# Mutating a nanobody against a bacterial HMA domain

The starting design was a 125-residue nanobody (VHH) set against the strands of an HMA domain-containing protein from Betaproteobacteria. All structures and binding outcomes here came from computer prediction, with nothing measured in an assay.

Target sequence: MQHIVLNISGMTCGGCTNSVKRVLSALPGVNAVNVSLEHANAEVEFDPAKSSVETLKHAIETAGFEVA

Starting nanobody: QVQLQESGGGLVQPGGSLRLSCAASGLTDSIRLMGWFRQAPGKEREFVAMISWTFGGTDYADSVKGRFTISRDNGKNTVYLQMDSLKPEDTAVYYCAAVVGMVVNQRDPRYYNSWGQGTQVTVSS

Predicted complex (target, then binder):
């Protein structure tokens, strides 16, 4: 499993964190997701054979947020 | 910030075992990953093992897989490295390290923001 932490701009409320968690959890190979409004980040454990860091970043950006 | 203190290094014969400990203090709720790296004389610092603070998942360098085990003590902010079947090639200074920010490669030491002072492990016949 690969472990990453991505910094995310534009999350201002609990609804934003739920949206990010939803889009990341739907990706293939994603095993666990923790999205923190307080820390402005998403922590993801995933199978690198099924998803990539670039795929995860793209999903966050498509949901309307910026990955720093 | 986060302070890290290693212990448990020493001299051991080939085939022997050692257990390293790393105690974290300070802003420990900011820790995302904890890991061990090592550096032999004349070589670059290399990844040994890591554990996810949030999820508990682990990763090992191929050279130590099956011989070394990383674990944590949930109540003490302490990470352990159990080293079994030690070889002379394992001789190095072992460093505990923590990620408190962004990381996209858990094996890359440049993402680790806090480091211990290092503890010497010597495997010699």
């Amino acid at each position: 499993m690969q472990h990453i932490v991505l910094n995310i701009s534009g999350m201002t409320c609990g609804g934003c964190t739920n949206s990010v968690k939803r889009v990341l959890s739907a990706l293939p190979g994603v095993n666990a997701v923790n999205v923190s409004l307080e820390h402005a980040n998403a922590e993801v454990e995933f199978d690198p054979a099924k998803s990539s860091v670039e795929t995860l970043k793209h999903a966050i950006e498509t949901a309307g947020f910026e990955v720093a | 910030q986060v302070q890290l203190q290693e212990s448990g290094g020493g001299l051991v014969q080939p085939g022997g075992s050692l257990r390293l400990s790393c105690a974290a203090s300070g802003l420990t709720d900011s820790i995302r990953l904890m890991g061990w790296f090592r550096q032999a004389p004349g070589k670059e610092r290399e990844f040994v093992a890591m554990i996810s603070w949030t999820f508990g998942g682990t990763d090992y360098a191929d050279s130590v897989k099956g011989r070394f085990t990383i674990s944590r003590d949930n109540g003490k902010n302490t990470v352990y490295l159990q080293m079994d079947s030690l070889k002379p090639e394992d001789t190095a200074v072992y460093y505990c390290a923590a990620v408190v920010g962004m990381v996209v490669n858990q094996r890359d030491p440049r993402y680790y923001n806090s480091w211990g002072q290092g503890t010497q492990v010597t495997v010699s016949s």

Numbering runs sequentially along each chain, without an antibody scheme. Target residues are identified as such, and all others belong to the nanobody.

In CDR1, R32 formed a salt bridge with target E43, while L33 rested on target H3. CDR2 added M50 against that histidine, with T54 and F55 on neighbouring strands. In CDR3, V103, V104 and Q106 followed the target's N-terminal segment. Each design was compared with the reference, meaning the best design up to that point.

## 1. R32I and V103E

R32 lay against target V5 and E43. V103 packed on target I4 and V5, sharing a backbone hydrogen bond with the latter. Mutating both ranked far worse, and no reliable pose emerged. Losing a salt bridge or putting a charge beside hydrophobic residues could each have been costly.

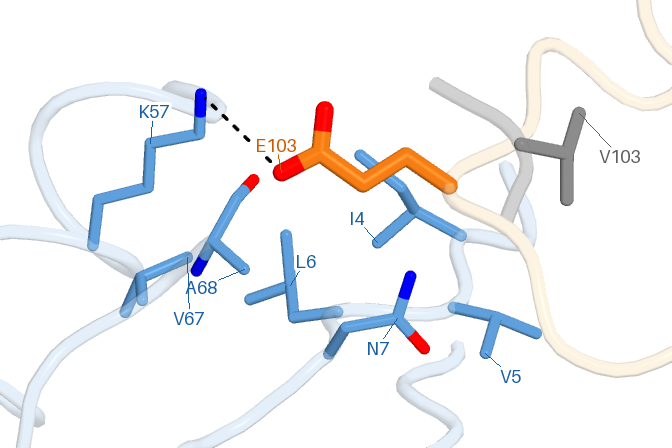
V103E near target I4, V5 and L6, with the old side chain gray, the new one orange and target residues blue. These views use one predicted model apiece and draw its polar contacts as dashes; the text counts only contacts that most of the models share.

## 2. F55Y and M102V

F55 covered target A32, V33, N34, E43, V44 and E45, whereas M102 in CDR3 only grazed target V5, N7 and A68. The pair was predicted to impair binding severely, leaving the placement uncertain. F55's broader contact made it the likelier cause, though this design could not separate them.

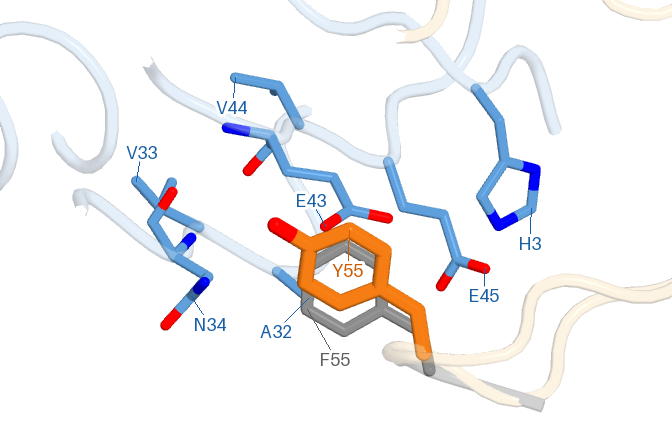
F55Y laid onto the reference pose, near target A32, N34 and E45.

## 3. G101Y and Q106T

In CDR3, G101 brushed target V5, while Q106 hydrogen-bonded to the target's M1 backbone and lay against its Q2. This design ranked far worse and had no dependable pose. Tyrosine may have crowded the loop, or threonine may have been too short to keep the bond.

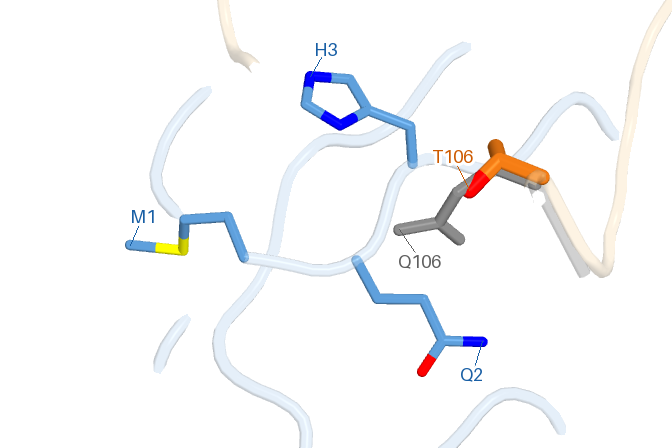
Q106T laid onto the reference pose, beside target M1, Q2 and H3.

## 4. R32N

Neutral asparagine replaced the arginine that touched target V5 and paired with target E43. The ranking was essentially unchanged, so the reference stayed. N32 still packed on target V5 and now hydrogen-bonded to target E43, suggesting that a neutral polar contact could substitute for the salt bridge.

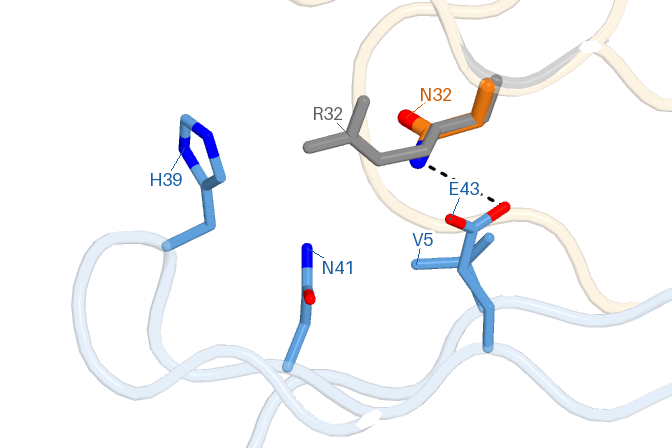
R32N with target V5, N41 and E43.

## 5. T54R

T54 sat against target N34 and E43, hydrogen-bonding to the glutamate. Arginine here ranked far worse, with no trustworthy pose. A positive charge near a glutamate looks reasonable, and the available contacts did not explain the result.

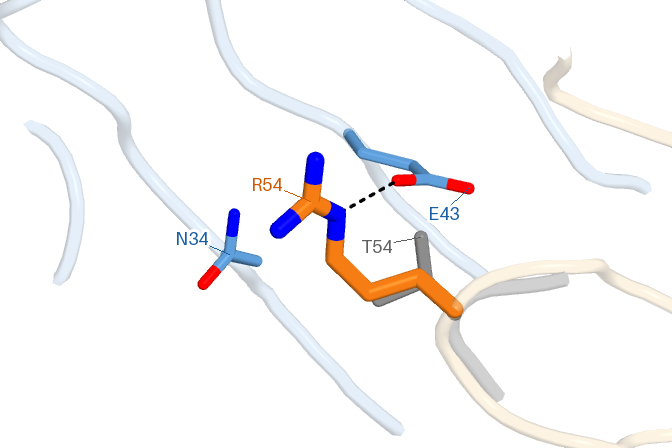
T54R beside target N34 and E43.

## 6. R32Q

Glutamine, one methylene longer than asparagine, took over from the arginine on target V5 and E43. It was predicted to impair binding. Q32 kept the contact with target V5 but made no bond to target E43, so its amide was probably less well placed than asparagine's.

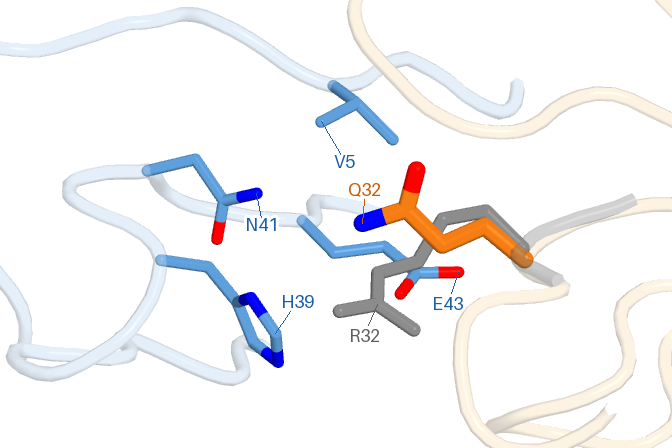
R32Q with target V5, N41 and E43.

## 7. R32L and F55L

Leucine replaced both the arginine paired with target E43 and the phenylalanine spanning the target's A32–N34 and E43–E45 stretches. The design ranked far below the reference and could not be placed reliably. It gave up a polar contact and a flat ring together, and either might have mattered.

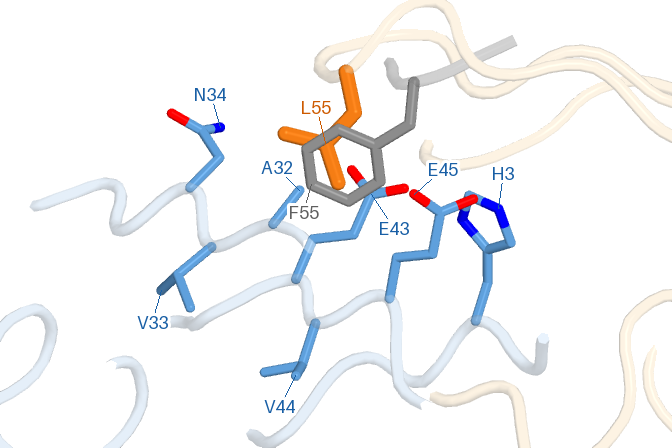
F55L near target A32, N34 and E45.

## 8. F55T

The ring lying across the target's A32 and E45 strands became a small, polar threonine. Predicted binding was greatly impaired, and the pose was uncertain. Threonine presumably covered too little of that surface.

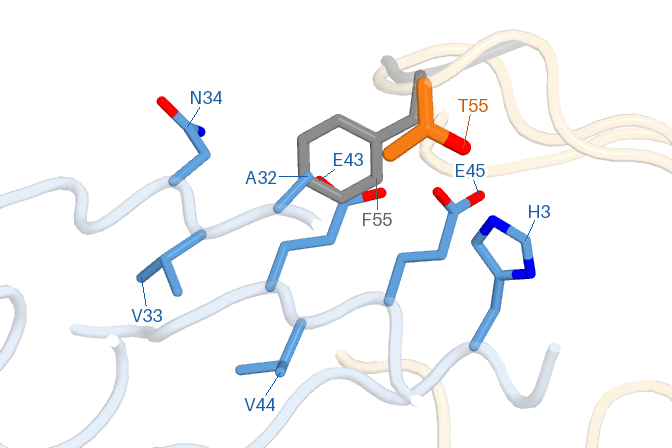
F55T laid onto the reference pose, near target A32, N34 and E45.

## 9. F55Y

Tyrosine was now tested alone, adding just a hydroxyl to the ring on the target's A32–N34 and E43–E45 stretches. It ranked far worse, without a convincing pose. Aromatic character was evidently insufficient, perhaps because the hydroxyl lacked room or a partner. This mutation could have accounted for design 2 by itself.

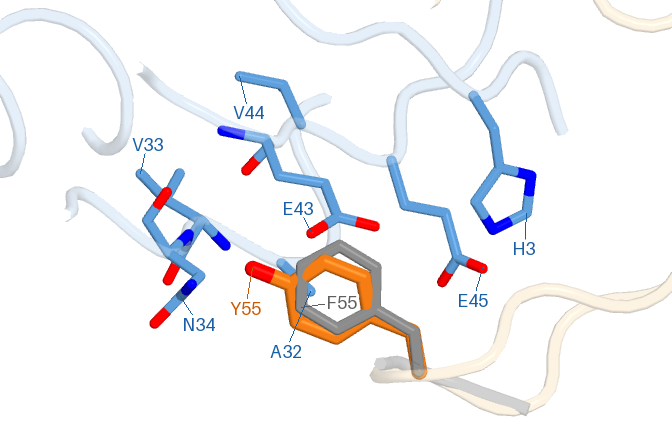
F55Y laid onto the reference pose, near target V33, V44 and E45.

## 10. R32I

Isoleucine alone replaced the arginine contacting target V5 and E43. This was predicted to impair binding heavily, and no firm pose resulted. Isoleucine cannot hydrogen-bond through its side chain, and its branching may have fitted poorly. Since it sufficed to explain design 1, the effect of V103E remained unknown.

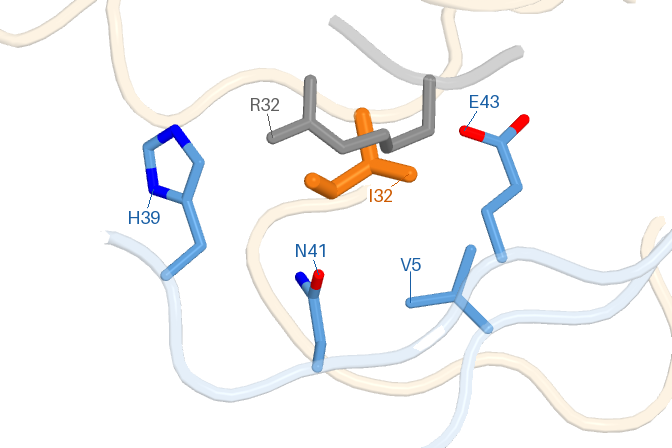
R32I with target V5, N41 and E43.

## 11. M50L and S52N

In CDR2, M50 rested on target H3, and S52 lightly touched target H3 and E43. The double mutant ranked far worse, with its placement unresolved. A branched leucine or a larger asparagine might have disturbed the fit around the histidine, but neither was isolated.

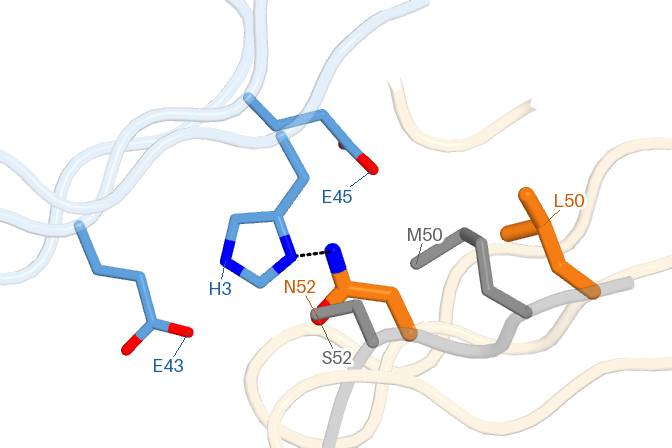
M50L and S52N near target H3, E43 and E45.

## 12. R32Y

Tyrosine replaced the arginine that lay on target V5 and formed the salt bridge with target E43. It ranked better and became the reference. Y32 packed on both residues and hydrogen-bonded to target N41, while T54 lost its packing on target N34. A broad ring with a polar tip apparently suited this mixed surface better than a charge did.

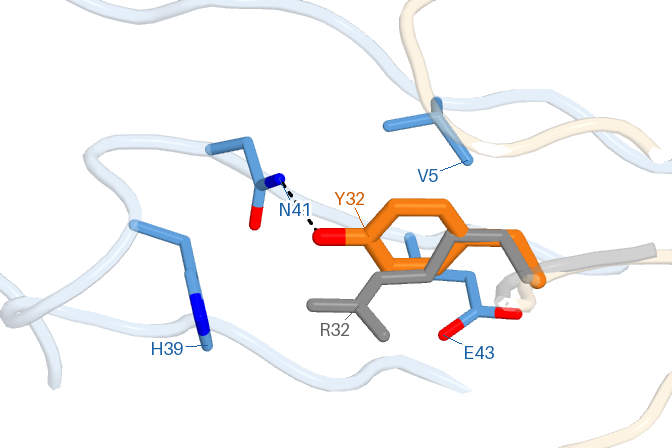
R32Y with target V5, N41 and E43.

## 13. T54K

With Y32 carried forward, lysine replaced the threonine that touched and hydrogen-bonded to target E43. Binding was predicted to be strongly impaired, and there was no reliable pose. As in design 5, placing a positive charge near the glutamate was not enough, for reasons the contacts left unclear.

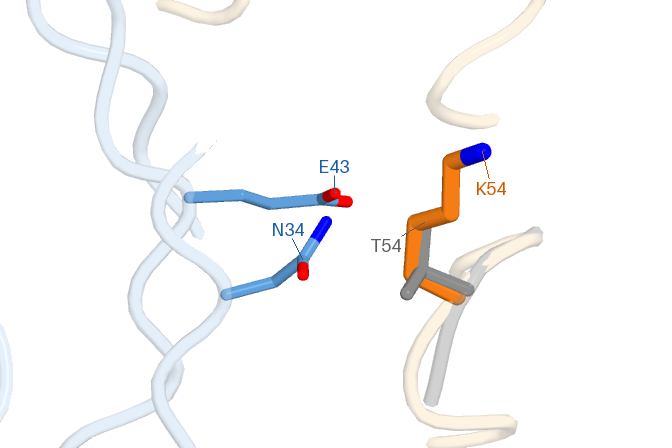
T54K laid onto the reference pose, beside target N34 and E43.

## 14. G57Q and M102I

Both original residues were peripheral, with G57 in CDR2 skimming target H3 and E45, and M102 skimming target V5, N7 and A68. The design ranked far worse and lacked a settled pose. Such light contacts explained little, although replacing glycine or adding a branch near the backbone might have altered a loop.

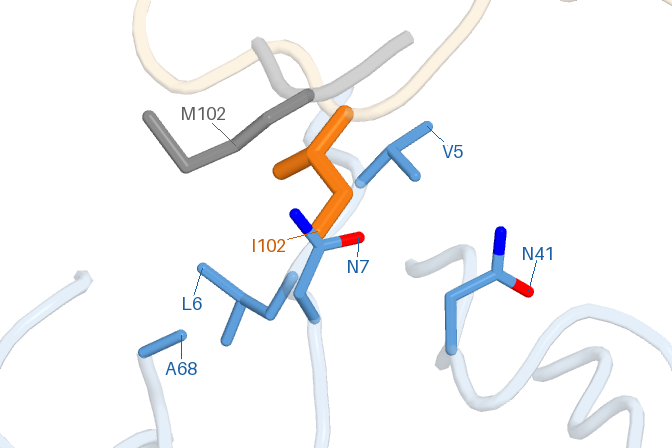
M102I laid onto the reference pose, near target V5, N7 and A68.

## 15. Y32H and F55N

Y32 packed on target V5 and E43 and bonded to target N41, while F55 spanned the target's A32 and E45 strands. Making both smaller was predicted to impair binding sharply, with no credible pose. Histidine may have fallen short of target N41, and asparagine probably lost much of the phenylalanine's packing.

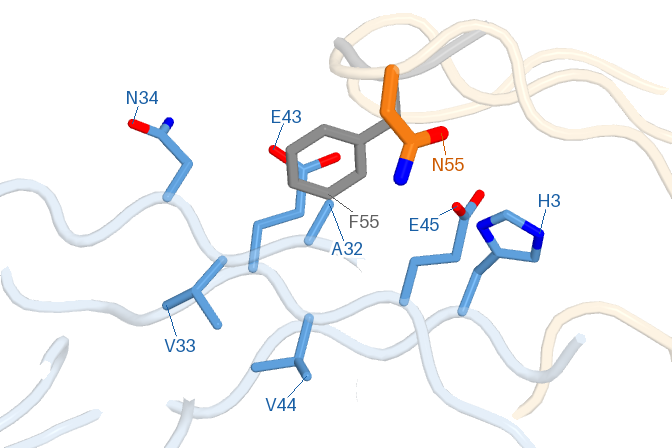
F55N laid onto the reference pose, near target A32, N34 and E45.

## 16. D59E

D59 in CDR2 had no consistent target contact, and glutamate kept its charge while adding a methylene. The design ranked far worse, and its pose was unreliable. Interface contacts offered no explanation.

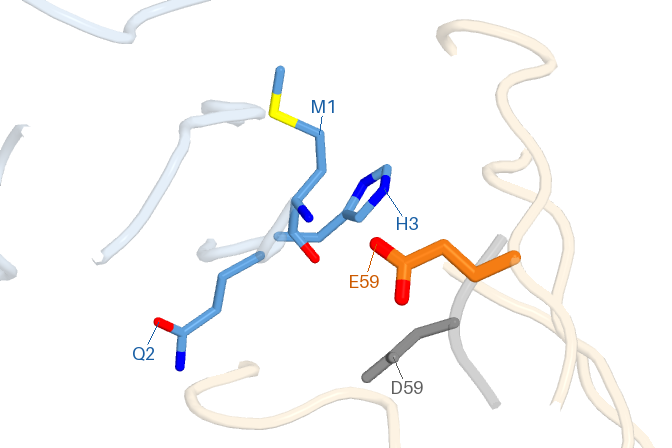
D59E shown with target M1, Q2 and H3.

## 17. S52Y and F55Y

Tyrosines replaced S52, which grazed target H3 and E43, and F55, which lay on the target's A32–N34 and E43–E45 stretches. The pair ranked far below the reference and gave no dependable placement. F55Y had done likewise alone in the starting design, so little could be learned about S52Y.

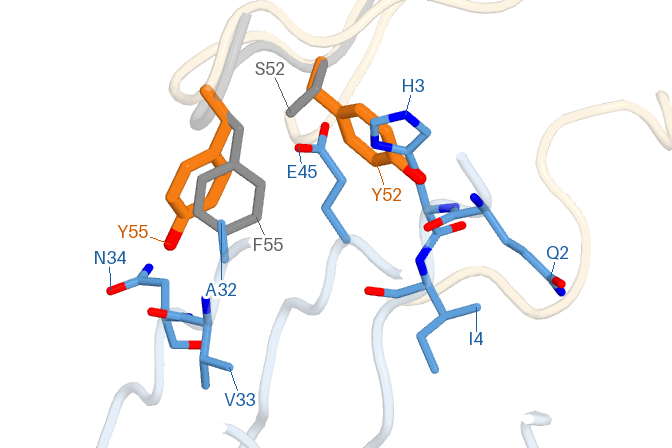
S52Y and F55Y laid onto the reference pose, near target H3, A32 and E45.

## 18. T54R and M102R

Arginines replaced T54, hydrogen-bonded to target E43, and M102, loosely touching target V5, N7 and A68. Together they were predicted to improve binding, and this design became the reference.

R54 packed on target N34 and E43, hydrogen-bonding to the former and forming a salt bridge with the latter. R102 sat near target K57, a like charge that did not explain the gain. T54R alone had ranked far worse while R32 was present, so perhaps the two arginines had competed for target E43, or perhaps R54 needed R102. Neither new mutation was tested alone with Y32, so the credit belonged to the pair.

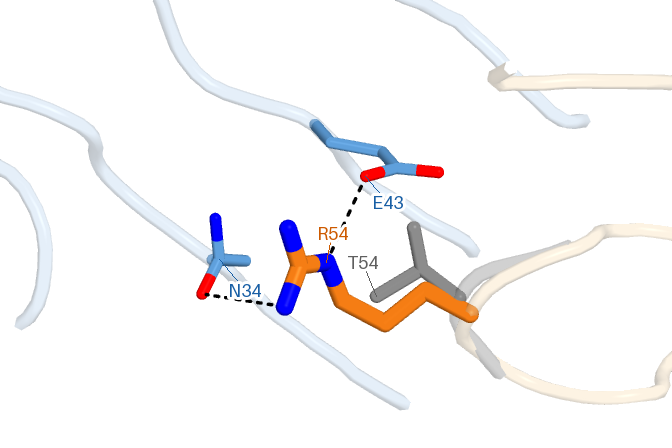
T54R beside target N34 and E43.

## The best design

Design 18, carrying R32Y, T54R and M102R, was the best overall. It ranked far better than the start, and its interface was predicted with confidence.

Final nanobody: QVQLQESGGGLVQPGGSLRLSCAASGLTDSIYLMGWFRQAPGKEREFVAMISWRFGGTDYADSVKGRFTISRDNGKNTVYLQMDSLKPEDTAVYYCAAVVGRVVNQRDPRYYNSWGQGTQVTVSS

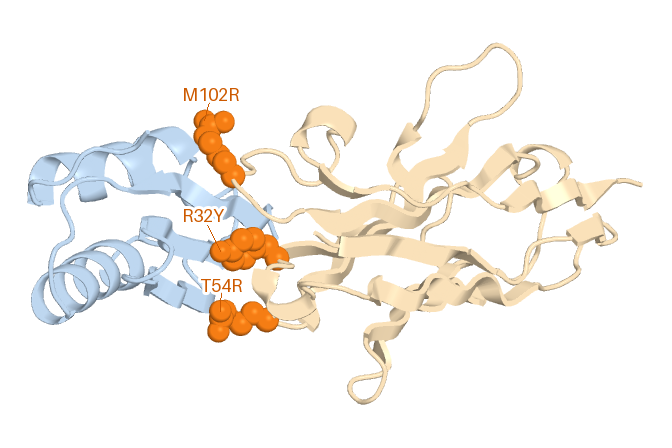
The final complex, with the target pale blue, the nanobody pale orange and the mutated side chains as orange spheres.

## What this target wants

The predictions favored phenylalanine at position 55, across the target's A32–N34 and E43–E45 stretches. Every design replacing it ranked far worse, including those with only tyrosine or threonine substituted.

At position 32, they favored packing on target V5 combined with a polar bond nearby. Tyrosine reaching target N41 did best, arginine and asparagine were comparable, glutamine was worse and isoleucine far worse. Position 54 suited a hydrogen-bonding partner for target E43, either threonine or, alongside Y32 and R102, arginine.

The remaining interface was retained, though never probed by single mutations. L33 and M50 supplied nonpolar packing on target H3, and V103 and V104 combined small hydrophobic side chains with backbone bonds to target V5 and Q2. The polar Q106 bonded to the backbone of target M1 and H3.

The predictions argued against replacing F55, putting isoleucine at 32, or adding a positive charge at 54 without regard to the rest of the design. They also discouraged treating conservative mutations as safe, since even D59E, with no steady target contact to lose, was predicted to impair binding greatly.